User: The target is a DUF2325 domain-containing protein from Nitrospinota, possibly a single domain of it: MSVAIIGGLDRLKRSYERECRNRGFDARVFSQRIPNMARRMDGVNRILIFTGTVAHPMVTEAVRVAKENNIPVDRCHSSSISALKRCLSGLI

The starting design is a 93-residue minibinder: SSEVEEKIKSKNLNFLDVASGLVSYFYEKEEGERYLKDYGLTKEEALEFVKENWRPERKKELYDRYSNEDEEEDDEDKEKFRKAFERLEREIQ

Computed backbone of the complex, before any changes:
């Protein structure tokens, strides 16, 4: 199962990946803006948005991808590692 | 620099995006190379652009992106990012 993580702190990207992996998820972390992020989201099963630490255009693009592909979107206000752990527990 | 600036503008990127891509390059070369390729920039083009546009207010914006701490953050990762940021500063002097 793969999860796209949208936003968060770039410095914590590897920590986000490790926490997801520990719970059986393959993470794709988009903590920095990239052109055409949607192309990088092929085959993603879930989307998690860090609403407190995300650029608005990334949210717009992620929501569009989710609607077009019927992908569940979960929102997590805080982007701390502890907050991610709580949000991931709610996904399984 | 005009050609580089137009590339950046055409992709709706800004100083912070390019500078962050370089920090990623110094943190983990393969990942940074992917960001710069997506931006249409060589490492050298990105360095030149950041150097030409390096100012106290822009340095502060970049620093703020990397200044947050997390109690559960791996100390090795934290140190590696600090060194990457310091490396960027040395390269643009």
């Amino acid at each position: 199962m793969s999860v796209a993580i949208i936003g968060g702190l770039d410095r914590l990207k590897r920590s986000y990946e490790r926490e997801c992996r520990n719970r059986g998820f393959d993470a794709r972390v988009f903590s920095q803006r990239i052109p055409n992020m949607a192309r990088r989201m092929d085959g993603v099963n879930r989307i998690l948005i860090f609403t407190g630490t995300v650029a608005h255009p990334m949210v717009t693009e992620a929501v569009r991808v989710a609607k077009e592909n019927n992908i569940p979107v979960d929102r997590c206000h805080s982007s701390s590692i502890s907050a991610l752990k709580r949000c991931l527990s709610g996904l399984i | 620099s005009s050609e580089v600036e137009e590339k950046i503008k055409s992709k709706n990127l800004n100083f912070l995006d390019v500078a962050s891509g370089l920090v990623s390059y110094f943190y983990e070369k393969e990942e940074g190379e992917r960001y710069l390729k997506d931006y249409g920039l060589t490492k050298e083009e990105a360095l030149e652009f950041v150097k030409e546009n390096w100012r106290p207010e822009r340095k502060k914006e970049l620093y703020d992106r990397y200044s947050n701490e997390d109690e559960e953050e791996d100390d090795e990762d934290k140190e590696k990012f600090r060194k990457a940021f310091e490396r960027l500063e040395r390269e643009i002097q």

How does it sit?

Reply: Every structure and change in binding described here comes from computation, not experiment. Binder helices 2 and 3 lie against the target's S31 to P35 loop, with acidic side chains pairing with target K13, R14 and R40. The binder's acidic loop around D70 to E73 meets target R11, L12, I81, S82 and K85.

User: What does E72D do?

Reply: E72D ranks lower than the start, our current template. Binder E72 rests against target I81, hydrogen-bonds to S82 and forms a salt bridge with K85. The variant has no reliable pose. Aspartate keeps the charge but is a carbon shorter, so reach may matter.

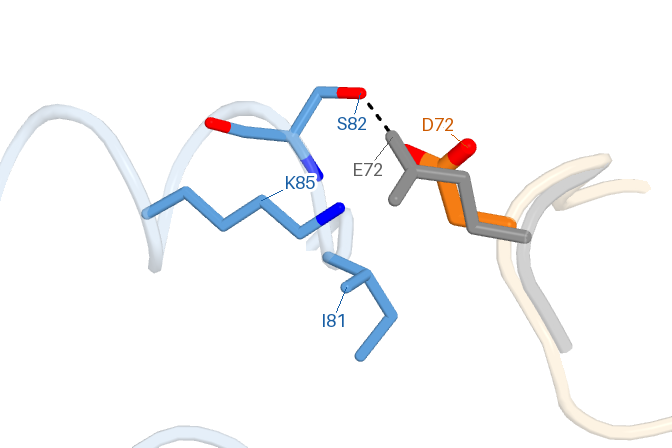
E72D beside target I81, S82 and K85, with the old side chain gray, the new one orange and target residues blue. Only one of the repeated predictions is pictured each time, with dashes for its possible hydrogen bonds; some don't hold up in repeat predictions, and the text doesn't count them.

User: And D38Q?

Reply: It is predicted to be strongly deleterious. D38, in binder helix 3, pairs with target R40, and the variant cannot be placed with confidence. Neutral glutamine cannot form that salt bridge, a plausible cause.

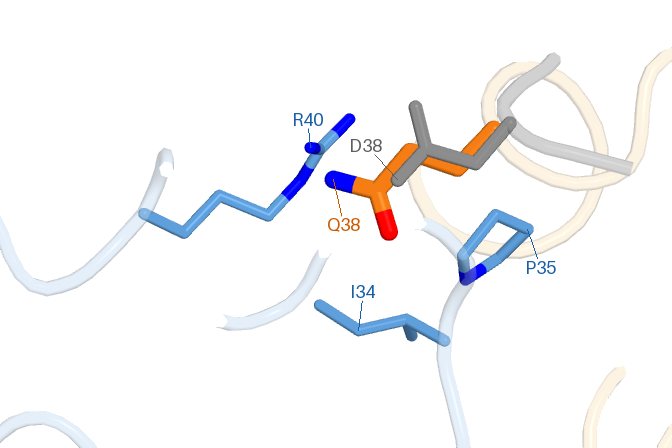
D38Q with target I34, P35 and R40.

User: How about L13K?

Reply: L13K ranks far lower. This binder loop leucine only grazes target P35, and the variant's pose is uncertain. So slight a contact does not explain the drop.

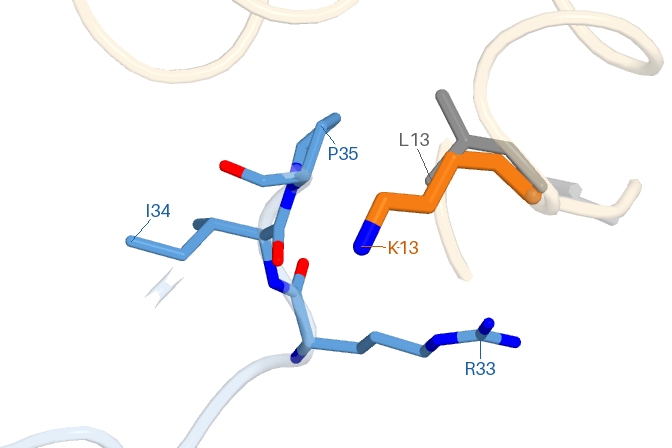
L13K overlaid on the earlier pose, near target R33, I34 and P35.

User: What happens with N68F?

Reply: The prediction is strongly deleterious, with no dependable pose. Binder N68 has a backbone hydrogen bond with target R11. Phenylalanine could keep such a bond in principle, so its bulk may instead disturb the loop's shape.

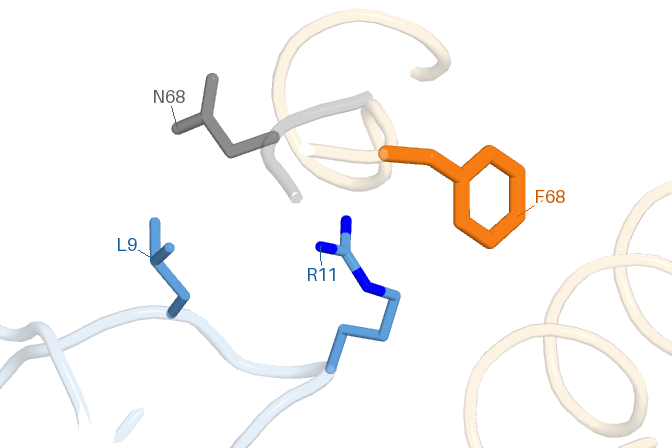
N68F overlaid on the earlier pose, beside target L9 and R11.

User: And E72I?

Reply: This variant ranks far lower, and its placement is unresolved. Isoleucine might still lean on target I81, but its side chain cannot bond with S82 or K85. Together with E72D, this suggests the site wants both charge and length.

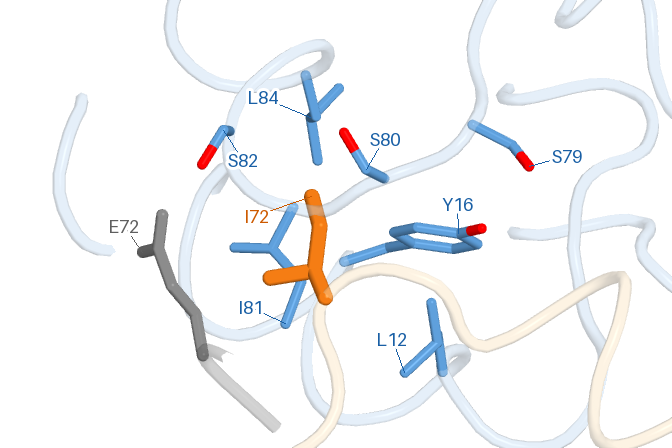
E72I overlaid on the earlier pose, among target L12, Y16, S79 to S82 and L84.

User: What about G21Y?

Reply: G21Y ranks far higher and becomes the template. Glycine, in binder helix 2, hardly reaches target Q32, whereas tyrosine lies against it and hydrogen-bonds to the R33 backbone. The ring probably fills empty space while its hydroxyl anchors the target loop. Binder D17 also gains a salt bridge with R33, though binder Y39 loses its bond to that residue's backbone.

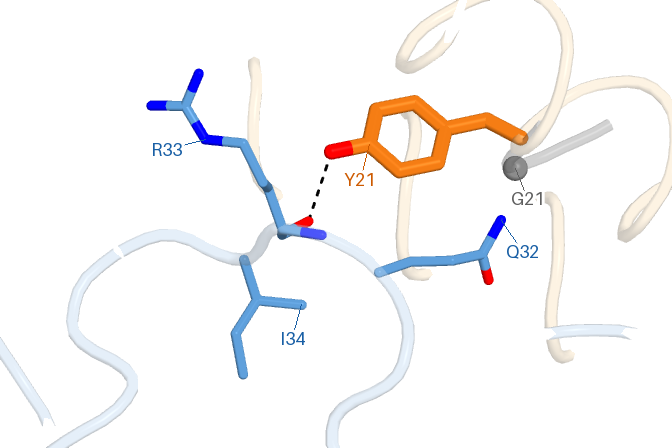
G21Y with target Q32, R33 and I34.

User: How does L13F fare?

Reply: It is predicted to be strongly deleterious. The leucine now just brushes target R33, and phenylalanine makes no lasting contact. Binder N12 loses its backbone bond to R33, and binder R34 approaches the like-charged target R40. Since lysine also fares badly, L13 may help shape the binder's own loop.

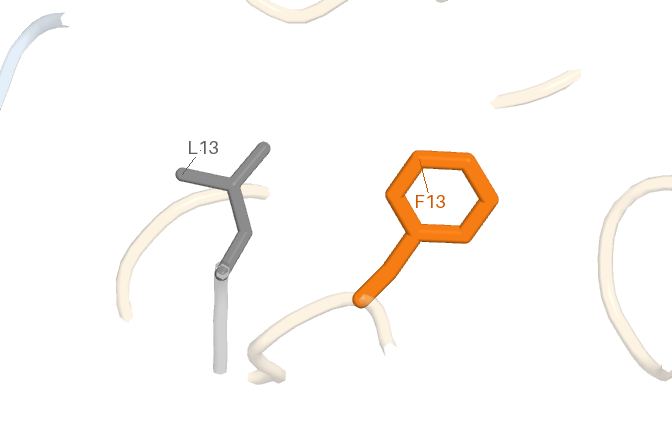
L13F with the old binder overlaid on the new pose and no target residue near enough to draw.

User: And Y21D?

Reply: Y21D ranks far lower and yields no trustworthy pose. Short, charged aspartate presumably can neither cover target Q32 nor bond to the R33 backbone as tyrosine does.

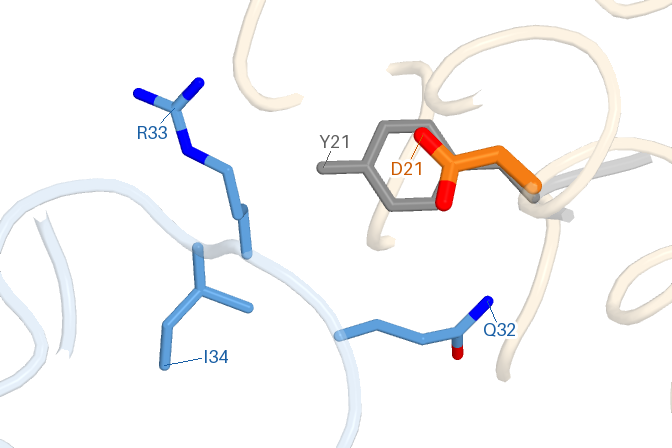
Y21D overlaid on the earlier pose, by target Q32, R33 and I34.

User: What does D77V do?

Reply: It is predicted to be neutral, so the template keeps D77. In binder helix 6, a salt bridge with target R18 gives way to valine resting on R11. Binder Y27 also shifts from target R14 to R11. The gains and losses may cancel.

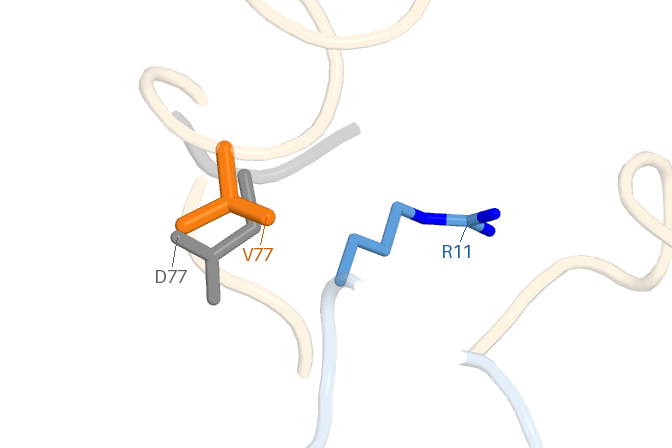
D77V near target R11, with the old binder overlaid on the new pose.

User: How about F81R?

Reply: That variant ranks far lower, without a credible pose. Binder F81 lies against target R11. An aromatic ring suits an arginine neighbor, whereas another positive charge would likely repel it.

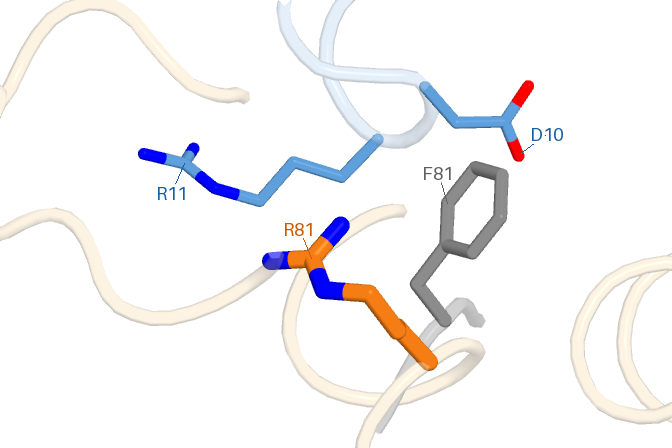
F81R with target D10 and R11.

User: And S24T?

Reply: S24T is predicted to be beneficial and joins the template. Serine and threonine both hydrogen-bond from binder helix 2 to target Q32, so the contacts do not explain the gain. The added methyl may steady the hydroxyl.

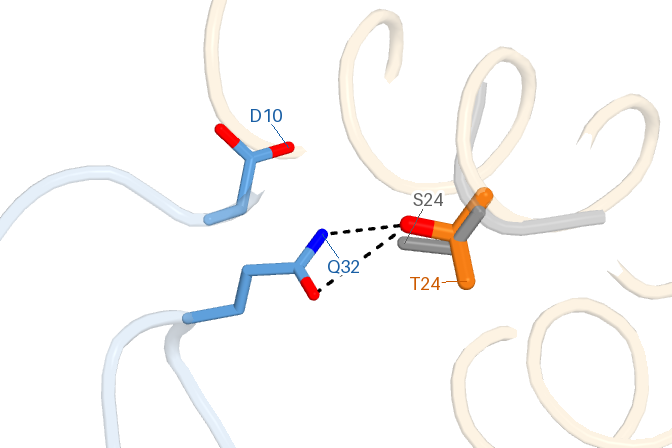
S24T with target D10 and Q32.

User: What comes of Y39F?

Reply: It ranks about the same, and Y39 stays. Either ring, in binder helix 3, nestles against target R33, I34 and P35. Only tyrosine hydrogen-bonds to the I34 backbone, so the ring seems to matter more than the hydroxyl.

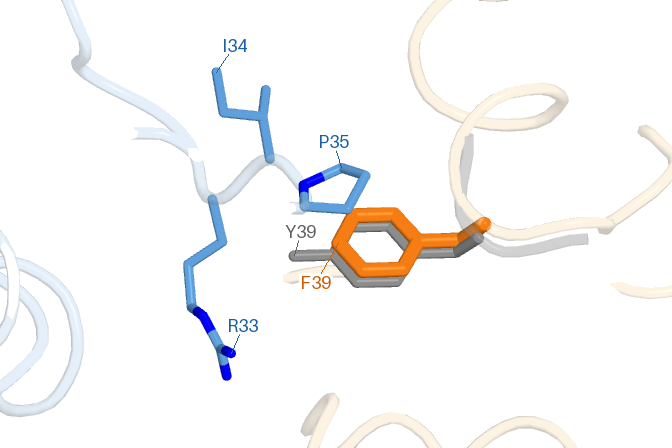
Y39F with target R33, I34 and P35.

User: And Y27E?

Reply: The predicted effect is strongly deleterious. Y27, in binder helix 2, lies along target R14 and hydrogen-bonds to it. Glutamate forms a salt bridge instead, which apparently cannot replace the ring's broad surface.

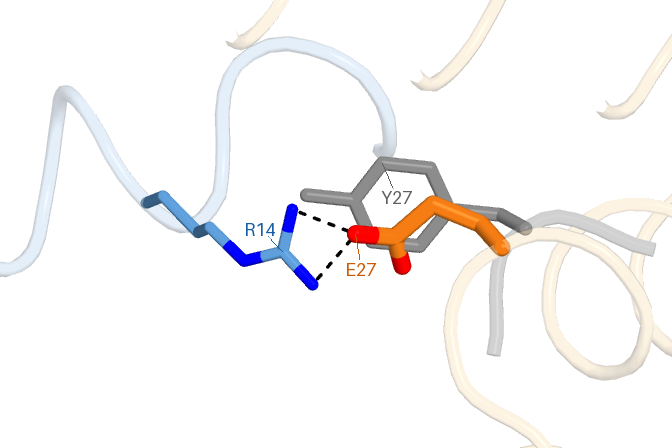
Y27E with target R14.

User: What about Y66H?

Reply: Y66H ranks higher and is carried forward. Tyrosine, in binder helix 5, touches and hydrogen-bonds to target D10, while histidine shows a backbone bond with R11. Binder Y35 now bonds to D10 and binder Y27 moves against R11, although binder S20 loses its bonds to Q32 and binder E31 nears the like-charged D10. The smaller ring may let the interface resettle.

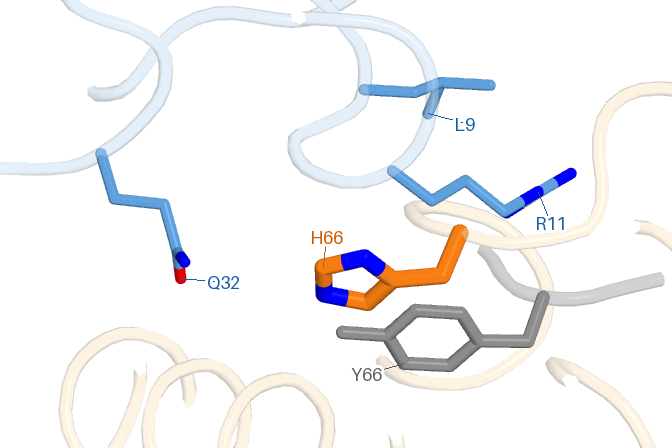
Y66H by target L9, R11 and Q32, with the old binder overlaid on the new pose.

User: How does E71L do?

Reply: It ranks lower. E71, in the binder's acidic loop, hydrogen-bonds to target S82, while leucine finds no stable partner. Binder E72 also loses its salt bridge with K85, so the edit may shift the surrounding loop.

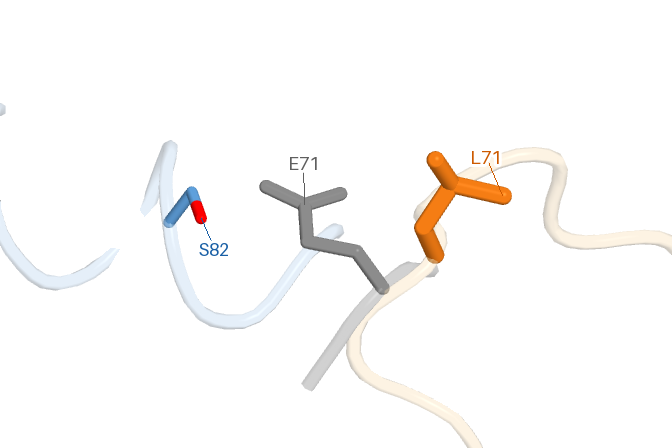
E71L with target S82.

User: And R65P?

Reply: R65P is predicted to be strongly deleterious. Binder R65 rests on target T53, whereas proline keeps no consistent contact, and binder Y35 loses its bond to D10. Proline lacks the amide hydrogen that helices rely on and may distort helix 5.

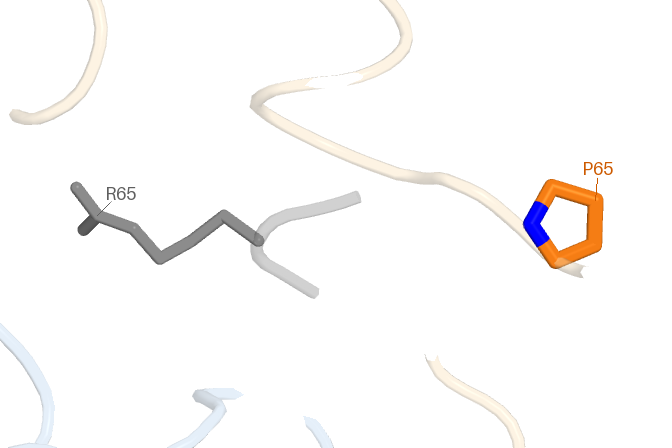
R65P with the old binder overlaid on the new pose and no target residue within drawing range.

User: Which design is best overall?

Reply: G21Y+S24T+Y66H, which ranks far higher than the start and has a confidently predicted interface. Its sequence is: SSEVEEKIKSKNLNFLDVASYLVTYFYEKEEGERYLKDYGLTKEEALEFVKENWRPERKKELYDRHSNEDEEEDDEDKEKFRKAFERLEREIQ

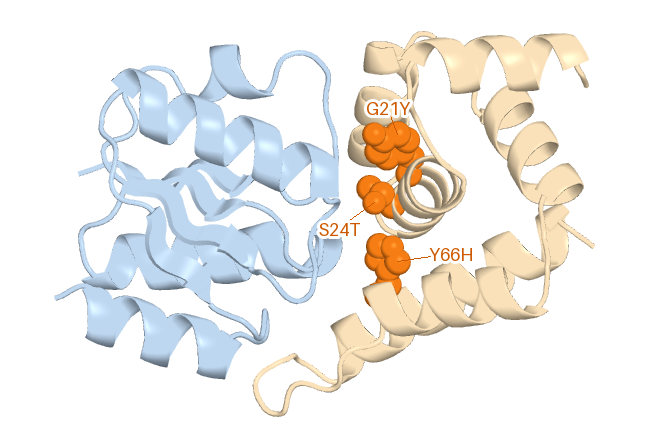
The final complex, with the target pale blue, the binder pale orange and side chains that differ from the start as orange spheres.

User: What does this target want from a binder?

Reply: The predictions favor aromatic rings against the target's Q32 to P35 loop: tyrosine at binder position 21, which also reaches the R33 backbone, and tyrosine or phenylalanine at 39. Threonine is preferred to serine at 24, where it bonds to target Q32 and, in the final model, D10. Around target R11, they favor rings at binder 27 and 81, and histidine over tyrosine at 66.

Toward target S82 and K85, glutamates at binder 71 and 72 fare best. Aspartate is preferred to glutamine at 38, though its R40 salt bridge is absent from the final model, while 77 tolerates valine.

The predictions disfavor trading the rings at 21, 27 or 81 for charged side chains, even acids facing arginine. They also argue against shortening E72, making 71 or 72 hydrophobic, placing proline at 65 or phenylalanine at 68, and replacing L13, little as it touches the target.